# Mutating a minibinder against a Moritella diphosphokinase

The target was 2-amino-4-hydroxy-6-hydroxymethyldihydropteridine diphosphokinase from Moritella, and the binder was an 85-residue miniprotein.

Target sequence: MALVHIGVGSNINKEVNVANALQDLDIMFDNCRVSSIFESAAVNCTGDNYYNLVVEFTTSLSITALMQCLKDLEITHGRKATDRRYAPRTLDLDLLLFDNVIQSESPVLPRPEILYHAFVLWPLAELAPDLCHPESGMTMAALWRDFDKSTQVLALAQWQWPAITELV

Starting binder: EAEADEELLLLFIRFYLKFRHGNFSDLFDRLADYFSSTDSDAFSIISDVAGSTDGSGSDSDDFRRVFRRIFRRVRRYLESRRRRR

Co-folded model of the target and the binder:
């Protein structure tokens, strides 16, 4: 069994897409835990704000099989293969960590965005404060404490998923 | 083997993603047909979960409950196979 962390993001119909994604993940995978949901502005202010959160679960799937599962899940949540217009971000599922695996090819693990984006690091540090980053050895809490927060505006979303820990 | 265990889990995942918004009344028949020719243990998993299905209400929350039970049984089955090695 591998311990997995994924980033979840949405800026279109985001309450519905996030809610449905969390339900699917909790059904398909074991020991599912969910961070608070955070809200940030779209980079170029052309869409709704983003919701971002992190989900932790365990799986017996390989990295390759897990990546295919996450892609299939994105497709079923309204990322239609035939709708190419402006590639809307109804649901993004990004593999952040797969145990302590370090690999330099697709997917790159640990995901580099853990170190660079508050919308990844804050929810990850909230959910798993004592988890060590595989490359630096620092805990997620320590990484978040040292993170330069002055350039990235992020806040708790007004909507929160009903405590997913109650779904167990 | 490990590849066979992963393949069984992936088959249940793909079935779930394909049919989770579908008609609940035929769910167990579709599951049984999907797995009947290849794996009697899959059939046993489906039967264990398939109690009375007189859910008179919404088809979405009952769907989730059934699939959660199916996946719990699949994981138990796969754990049991690993121990026998």
């Amino acid at each position: 069994m591998a311990l997995v962390h994924i980033g979840v993001g949405s800026n279109i119909n985001k309450e519905v897409n996030v809610a449905n994604a969390l339900q699917d993940l909790d059904i398909m995978f074991d020991n599912c835990r969910v961070s608070s949901i955070f809200e940030s502005a779209a980079v170029n202010c052309t869409g709704d704000n983003y919701y971002n959160l992190v989900v932790e679960f365990t799986t017996s799937l390989s990295i390759t099989a897990l990546m295919q599962c996450l892609k299939d899940l994105e497709i079923t949540h309204g990322r239609k293969a035939t709708d190419r217009r402006y590639a809307p971000r109804t649901l993004d599922l990004d593999l952040l960590l797969f145990d302590n695996v370090i690999q330099s090819e697709s997917p790159v693990l640990p995901r580099p965005e853990i170190l660079y984006h508050a919308f990844v690091l804050w929810p990850l540090a909230e959910l798993a404060p004592d988890l060590c980053h595989p490359e630096s050895g620092m805990t997620m809490a320590a990484l978040w404490r040292d993170f330069d927060k002055s350039t990235q505006v992020l806040a708790l979303a007004q909507w929160q998923w009903p405590a997913i820990t109650e779904l167990v | 083997e490990a590849e066979a265990d992963e393949e069984l889990l992936l088959l249940f995942i793909r079935f779930y993603l394909k049919f989770r918004h579908g008609n609940f009344s035929d769910l167990f028949d579709r599951l049984a047909d999907y797995f009947s020719s290849t794996d009697s243990d899959a059939f046993s998993i489906i039967s264990d979960v398939a109690g009375s299905t007189d859910g008179s209400g919404s088809d979405s929350d009952d769907f989730r409950r059934v699939f959660r039970r199916i996946f719990r049984r699949v994981r138990r089955y796969l754990e049991s196979r690993r121990r026998r090695r």

The site spanned two helical stretches of the target, Q23 to M28 and T64 to H77, and nearby loops. Nonpolar I27, M28, L61 and C69 lay among acidic D24, D26, D30 and D72. The binder met this surface with helix 1 (E6 to L17), the loop residue R20 and helix 4 (R64 to R75).

All structures and binding effects here are model predictions, and experiments might show otherwise. Each mutant was built from the best design so far, the incumbent, and compared with it. Mutations always refer to the binder.

## 1. Y16K and R64H

This pair was predicted to be strongly deleterious. In the incumbent, Y16 on helix 1 hydrogen-bonded to target D24 and lay against I27 and M28, while R64 on helix 4 rested on target Q23 and I27. Lysine can pair with an acid but has no broad ring to cover nonpolar neighbours, and histidine has less reach than arginine. The mutant could not be placed reliably, so either loss might have been responsible.

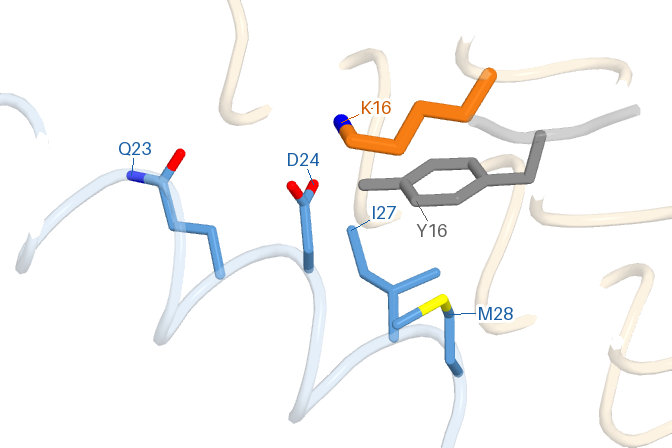
Y16K on the earlier design's pose near target D24, I27 and M28, with the old side chain gray, the new one orange and target residues blue. Only one of the repeated predictions is pictured each time, with dashes for its possible hydrogen bonds; a bond that most other predictions lack is treated as absent in the text.

## 2. L10W, R14Y and R75Y

By the model, this mutant was far less likely to bind. Binder L10 had fitted against target L61 and A65, while R14 and R75 had formed salt bridges with target D72 and D30. The tyrosines removed both positive charges, and tryptophan may have crowded the leucine's space. No dependable pose emerged to test either idea.

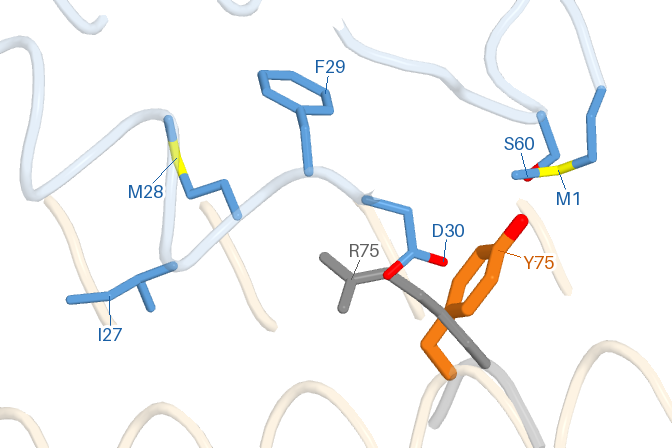
R75Y on the earlier design's pose, near target M28, F29 and D30.

## 3. R64E, F71D and R75K

These helix 4 mutations were predicted to impair binding severely, leaving the pose uncertain. Binder F71 had covered target I27 and M28, where a charged aspartate would be costly to bury. R64E brought more negative charge toward an acidic site. R75K kept its charge but lost the guanidinium group of a residue that had engaged both target D30 and the M28 backbone.

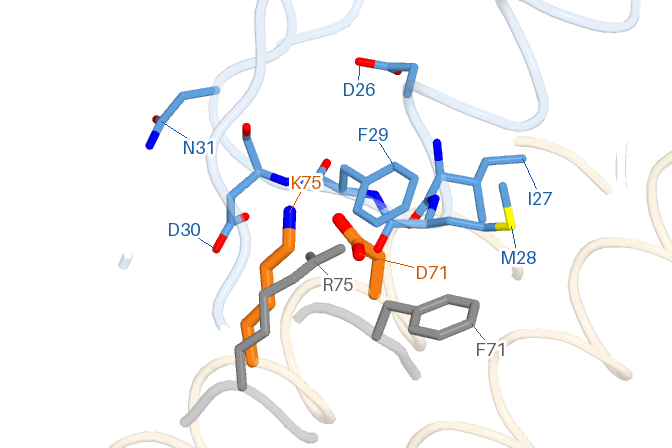
R75K and F71D on the earlier design's pose, near target I27, M28 and D30.

## 4. F24L, S47R and R75S

The trio was predicted to be deleterious. Binder positions 24, in a loop, and 47, on helix 3, had no steady target contact before or after. Serine at 75 gave up the arginine's bonds to target D30 and the M28 backbone, probably because it was too short. Binder F71 also left target I27, and new contacts from binder F67 to I27 and R14 to Q68 apparently did not compensate.

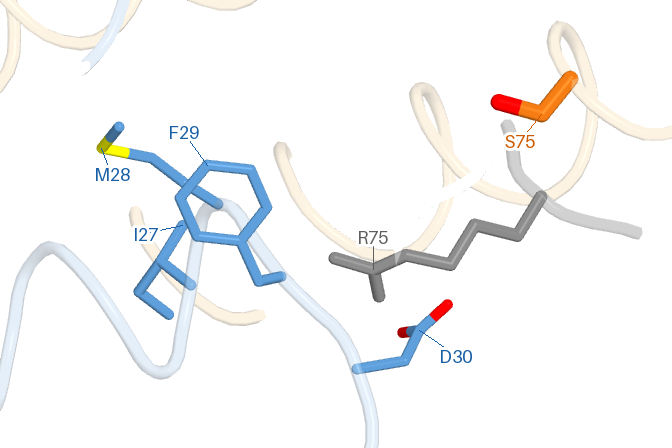
R75S beside target I27, M28, F29 and D30.

## 5. Y16W, L17R and F67Y

A large drop in binding was predicted for this mutant, which had no trustworthy pose. Tryptophan kept a ring at 16 but lacked tyrosine's hydroxyl for target D24. Binder L17 had lain against target M28 and D72, so arginine might have suited the acid while disturbing the nonpolar packing. F67, on helix 4, had only grazed target I27.

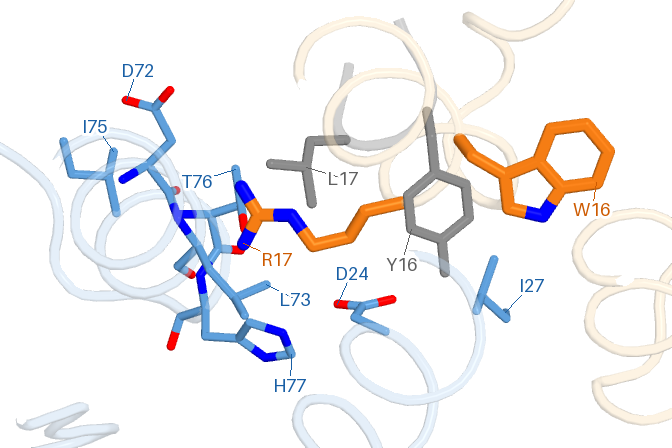
L17R and Y16W on the earlier design's pose, near target D24, I27, D72 and L73.

## 6. L9F, G22K and A32R

Together these were predicted to be beneficial, and the mutant became the incumbent. On helix 1, F9 lay against target L61 as the leucine had, perhaps covering it more fully. Loop residue 22 and helix 2 residue 32 made no steady target contact, though their new positive charges might have suited the acidic site. Binder L10 gained contact with target Q68, and E79 and R82 hydrogen-bonded to target S60. No single mutation could be credited.

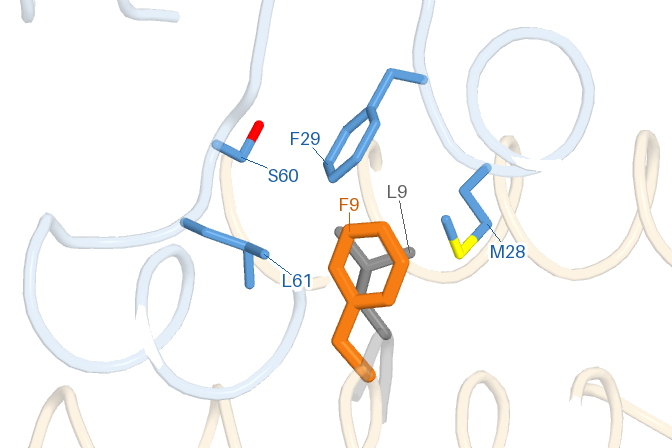
L9F among target M28, F29, S60 and L61.

## 7. E6K, R68Y and F71T

This combination was predicted to be highly deleterious and yielded no reliable pose. Binder E6, early in helix 1, had hydrogen-bonded to both the side chain and backbone of target S62, an accepting role that lysine cannot fill. R68Y removed the charge paired with target D26, and F71T left a small polar residue where a ring had covered target I27 and M28.

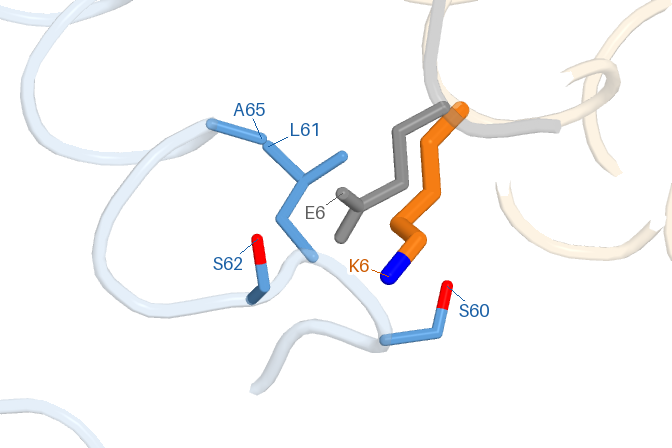
E6K near target L61, S62 and A65.

## 8. Y16K, R75Y and E79N

The model made this mutant much less likely to bind, and its placement was uncertain. Y16K and R75Y again took away the ring beside target D24 and the charge beside target D30. E79N shortened a helix 4 residue that had reached target M1 and S60. The first two mutations had now each accompanied a large loss twice, though never alone.

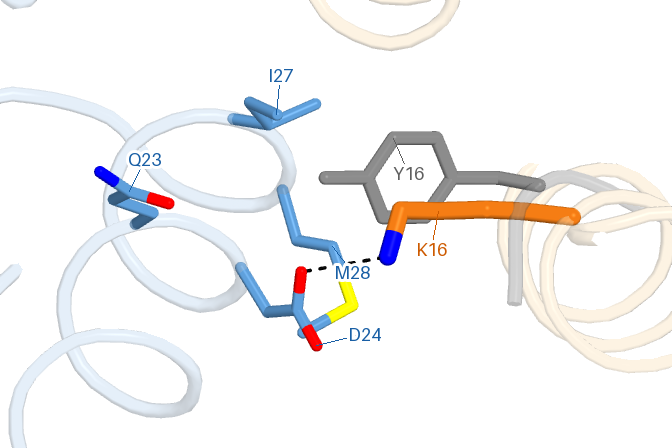
Y16K beside target Q23, D24, I27 and M28.

## 9. A2I and I13S

This pair was predicted to improve binding and was carried forward. Alanine in the binder's N-terminal loop had made no steady contact, whereas I2 settled against target T64, A65 and Q68, plausibly extending the buried surface. On helix 1, the smaller S13 kept contact with target M28 but lost C69, and binder F9 now reached M28 too. Binder R75 gained target M1 and lost its bond to the M28 backbone. Whether the serine helped or was merely tolerated remained open.

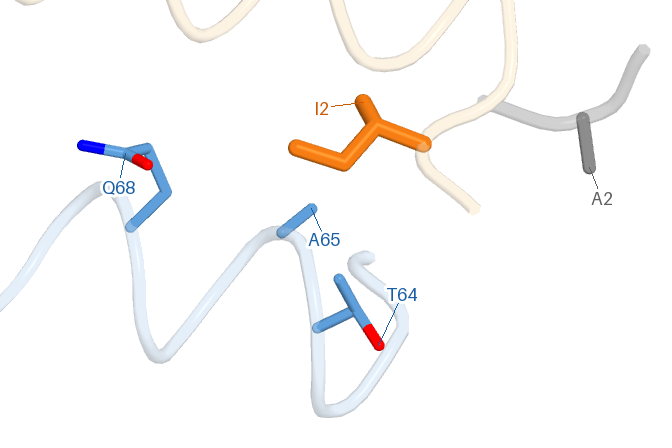
A2I near target T64, A65 and Q68, with the old binder laid onto the new pose.

## 10. E6K, Y16L and R68K

Predicted binding was badly impaired, with no credible pose. Neither K6 nor L16 could be expected to reproduce the old hydrogen bonds to target S62 and D24. Lysine at 68 kept a positive charge, but might not have matched arginine's combined hold on the side chain and backbone of target D26.

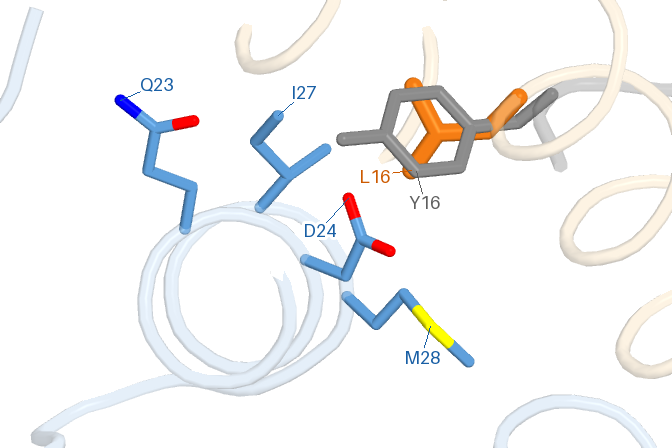
Y16L near target D24, I27 and M28.

## 11. E1I, R64H and R68H

These mutations were predicted to be strongly deleterious. Binder residue 1 only brushed target T64 in either form. Both histidines still touched target I27, and H68 kept a hydrogen bond to the D26 backbone. However, H64 lost target Q23, H68 lost the D26 salt bridge, and binder L78 left target S60. Two shorter, mostly uncharged side chains may have served this acidic edge poorly.

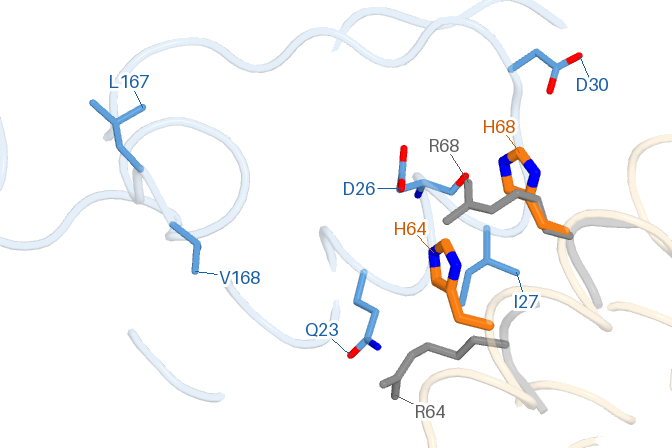
R68H and R64H near target Q23, D26 and I27.

## 12. S60P, D62G and F67M

By the model, this mutant was more likely to bind, and it replaced the incumbent. Binder positions 60 and 62, where a loop enters helix 4, had no steady target contact, and M67 grazed target I27 as F67 had. Further along, binder R75 now hydrogen-bonded to the backbones of target I27 and M28 and touched F29, while leaving M1. Both R72 and R75 lost salt bridges to target D30. The mutations may have subtly repositioned helix 4, but their own contacts did not explain the gain.

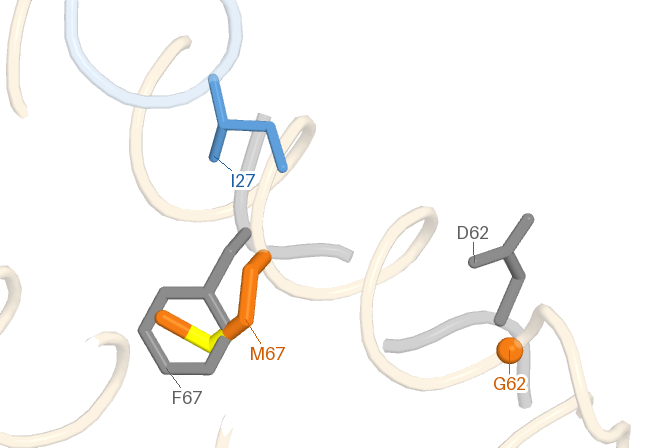
F67M and D62G, shown with target I27.

## 13. F35Y and R73A

The pair was predicted to impair binding. Neither binder position, 35 in a loop or 73 on helix 4, touched the target steadily. Binder R75 regained its salt bridge to target D30 but lost F29 and the I27 backbone. An indirect effect through the binder's fold or charge was possible.

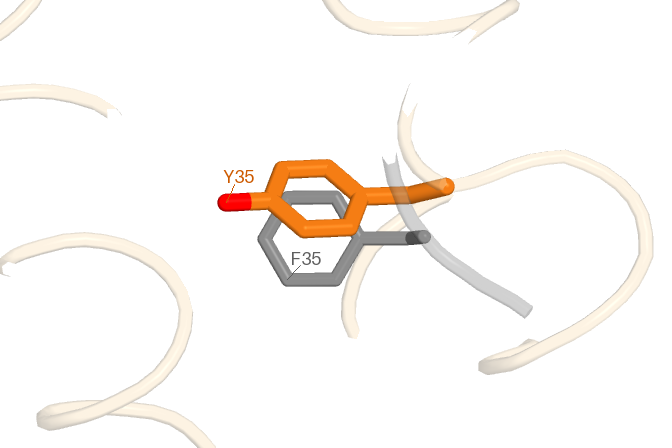
F35Y, with no target residue close enough to be drawn.

## 14. E3S, K18E and D61A

This mutant was less likely to bind, according to the model. The mutations lay in the N-terminal loop, helix 1 and helix 4, all without steady target contact. Yet binder S13 and L17 lost target M28, and E79 lost M1, while the R75 salt bridge to D30 returned. Thinner packing around M28 may have mattered, though its cause was unclear.

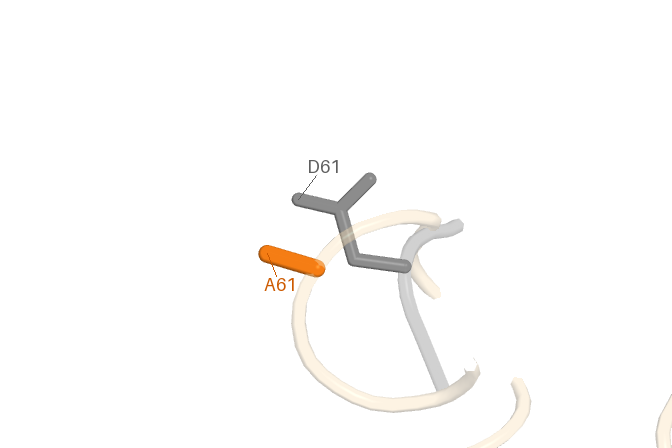
D61A, with the old binder laid onto the new pose and no target residue close enough to be drawn.

## 15. F12L and F19N

These helix 1 mutations were predicted to be deleterious. Neither position contacted the target steadily, and the interface even gained bonds from binder R68 to the target D26 backbone and from R75 to D30. The contacts therefore offered no explanation. The two phenylalanines may have supported the binder's own fold.

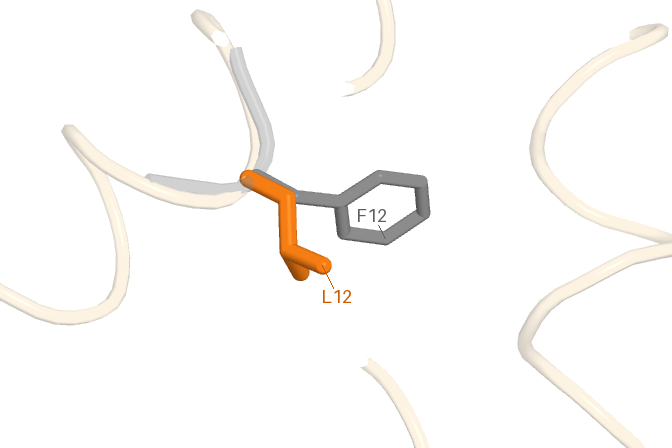
F12L, with no target residue close enough to be drawn.

## 16. N23S, D59S and R73A

The predicted effect was deleterious. The two loop positions and residue 73 made no steady target contact before or after. Binder R72 and R75 both formed salt bridges to target D30, but F9, S13 and L17 all lost target M28. As in mutant 14, added charge pairing did not appear to make up for lost nonpolar packing.

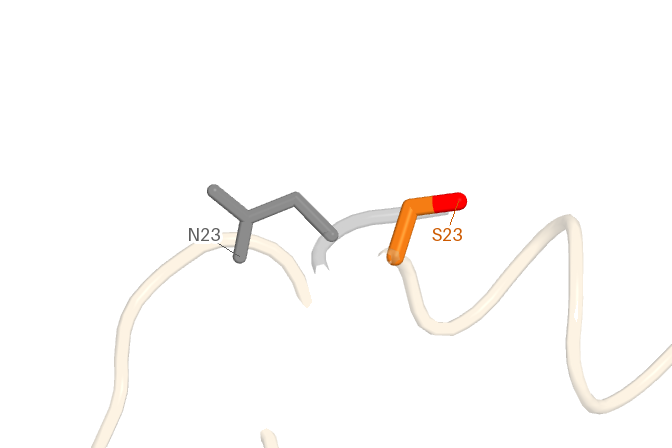
N23S, with no target residue close enough to be drawn.

## 17. R68I, E79Y and R82Q

This helix 4 trio was predicted to be roughly neutral, and the incumbent stayed. I68 gave up the salt bridge to target D26 and only skimmed I27. Y79 kept contact with target M1, Q82 added a hydrogen bond to S60, and binder R75 paired with D30 again. The D26 bridge thus seemed dispensable or replaceable here, suggesting that its loss need not explain mutant 11.

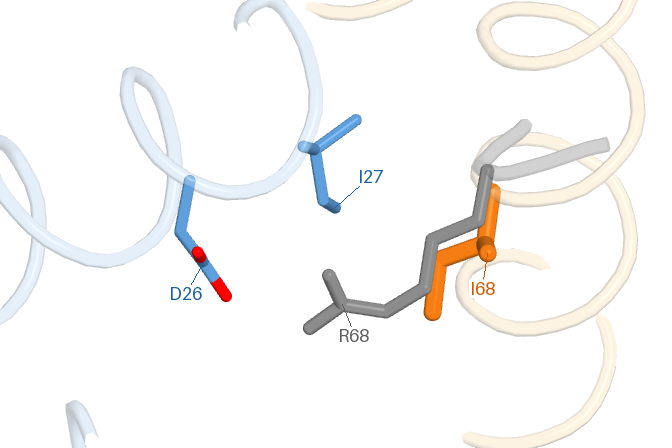
R68I near target D26 and I27.

## 18. E6S, Y16L and M67F

The model predicted that these mutations would greatly impair binding. The short S6 lost the hydrogen bonds to target S62. L16 still lay against target I27 and M28 but, lacking a hydroxyl, lost D24. Although the restored F67 packed against I27, binder F71 left that residue, and I2 left target T64 and A65. Nonpolar contact alone apparently could not replace the polar anchors.

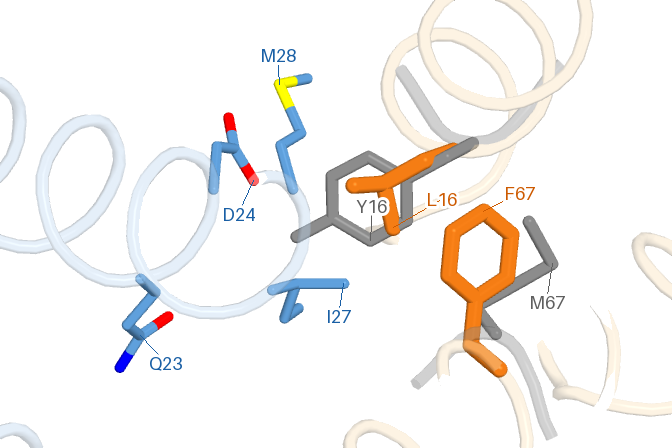
Y16L and M67F near target D24, I27 and M28.

## The resulting design

Mutant 12 was the best overall, with a confidently modelled interface and much better predicted binding than the start. It carried A2I, L9F, I13S, G22K, A32R, S60P, D62G and F67M.

Final binder: EIEADEELFLLFSRFYLKFRHKNFSDLFDRLRDYFSSTDSDAFSIISDVAGSTDGSGSDPDGFRRVMRRIFRRVRRYLESRRRRR

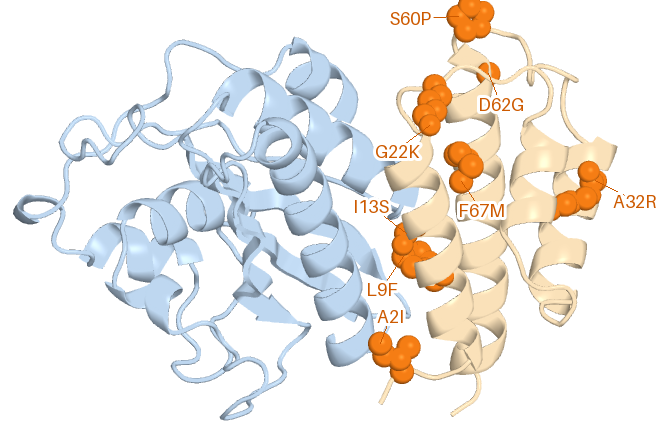
The final complex, with the target pale blue, the binder pale orange and side chains that differ from the start as orange spheres.

## What this target wants

The predictions favored nonpolar cover over target I27 and M28, supplied by binder F9, Y16, L17 and F71, with a small residue acceptable at 13. They also favored hydrophobic side chains at binder positions 2 and 10, along the target helix from T64 to C69.

Around this core, they favored a long hydrogen-bond acceptor at binder 6 for target S62 and a tyrosine at 16 for target D24. The best design also kept R14 for target D72, R20 for D24, R64 against Q23 and I27, and R75 on the backbones of I27 and M28. Positions 68, 79 and 82 appeared more flexible.

The predictions argued against replacing binder E6, Y16, R64, F71 or R75, although none was mutated alone. They also discouraged trading packing on target M28 for salt bridges to D30, and assuming that a binder residue without target contacts was free to change.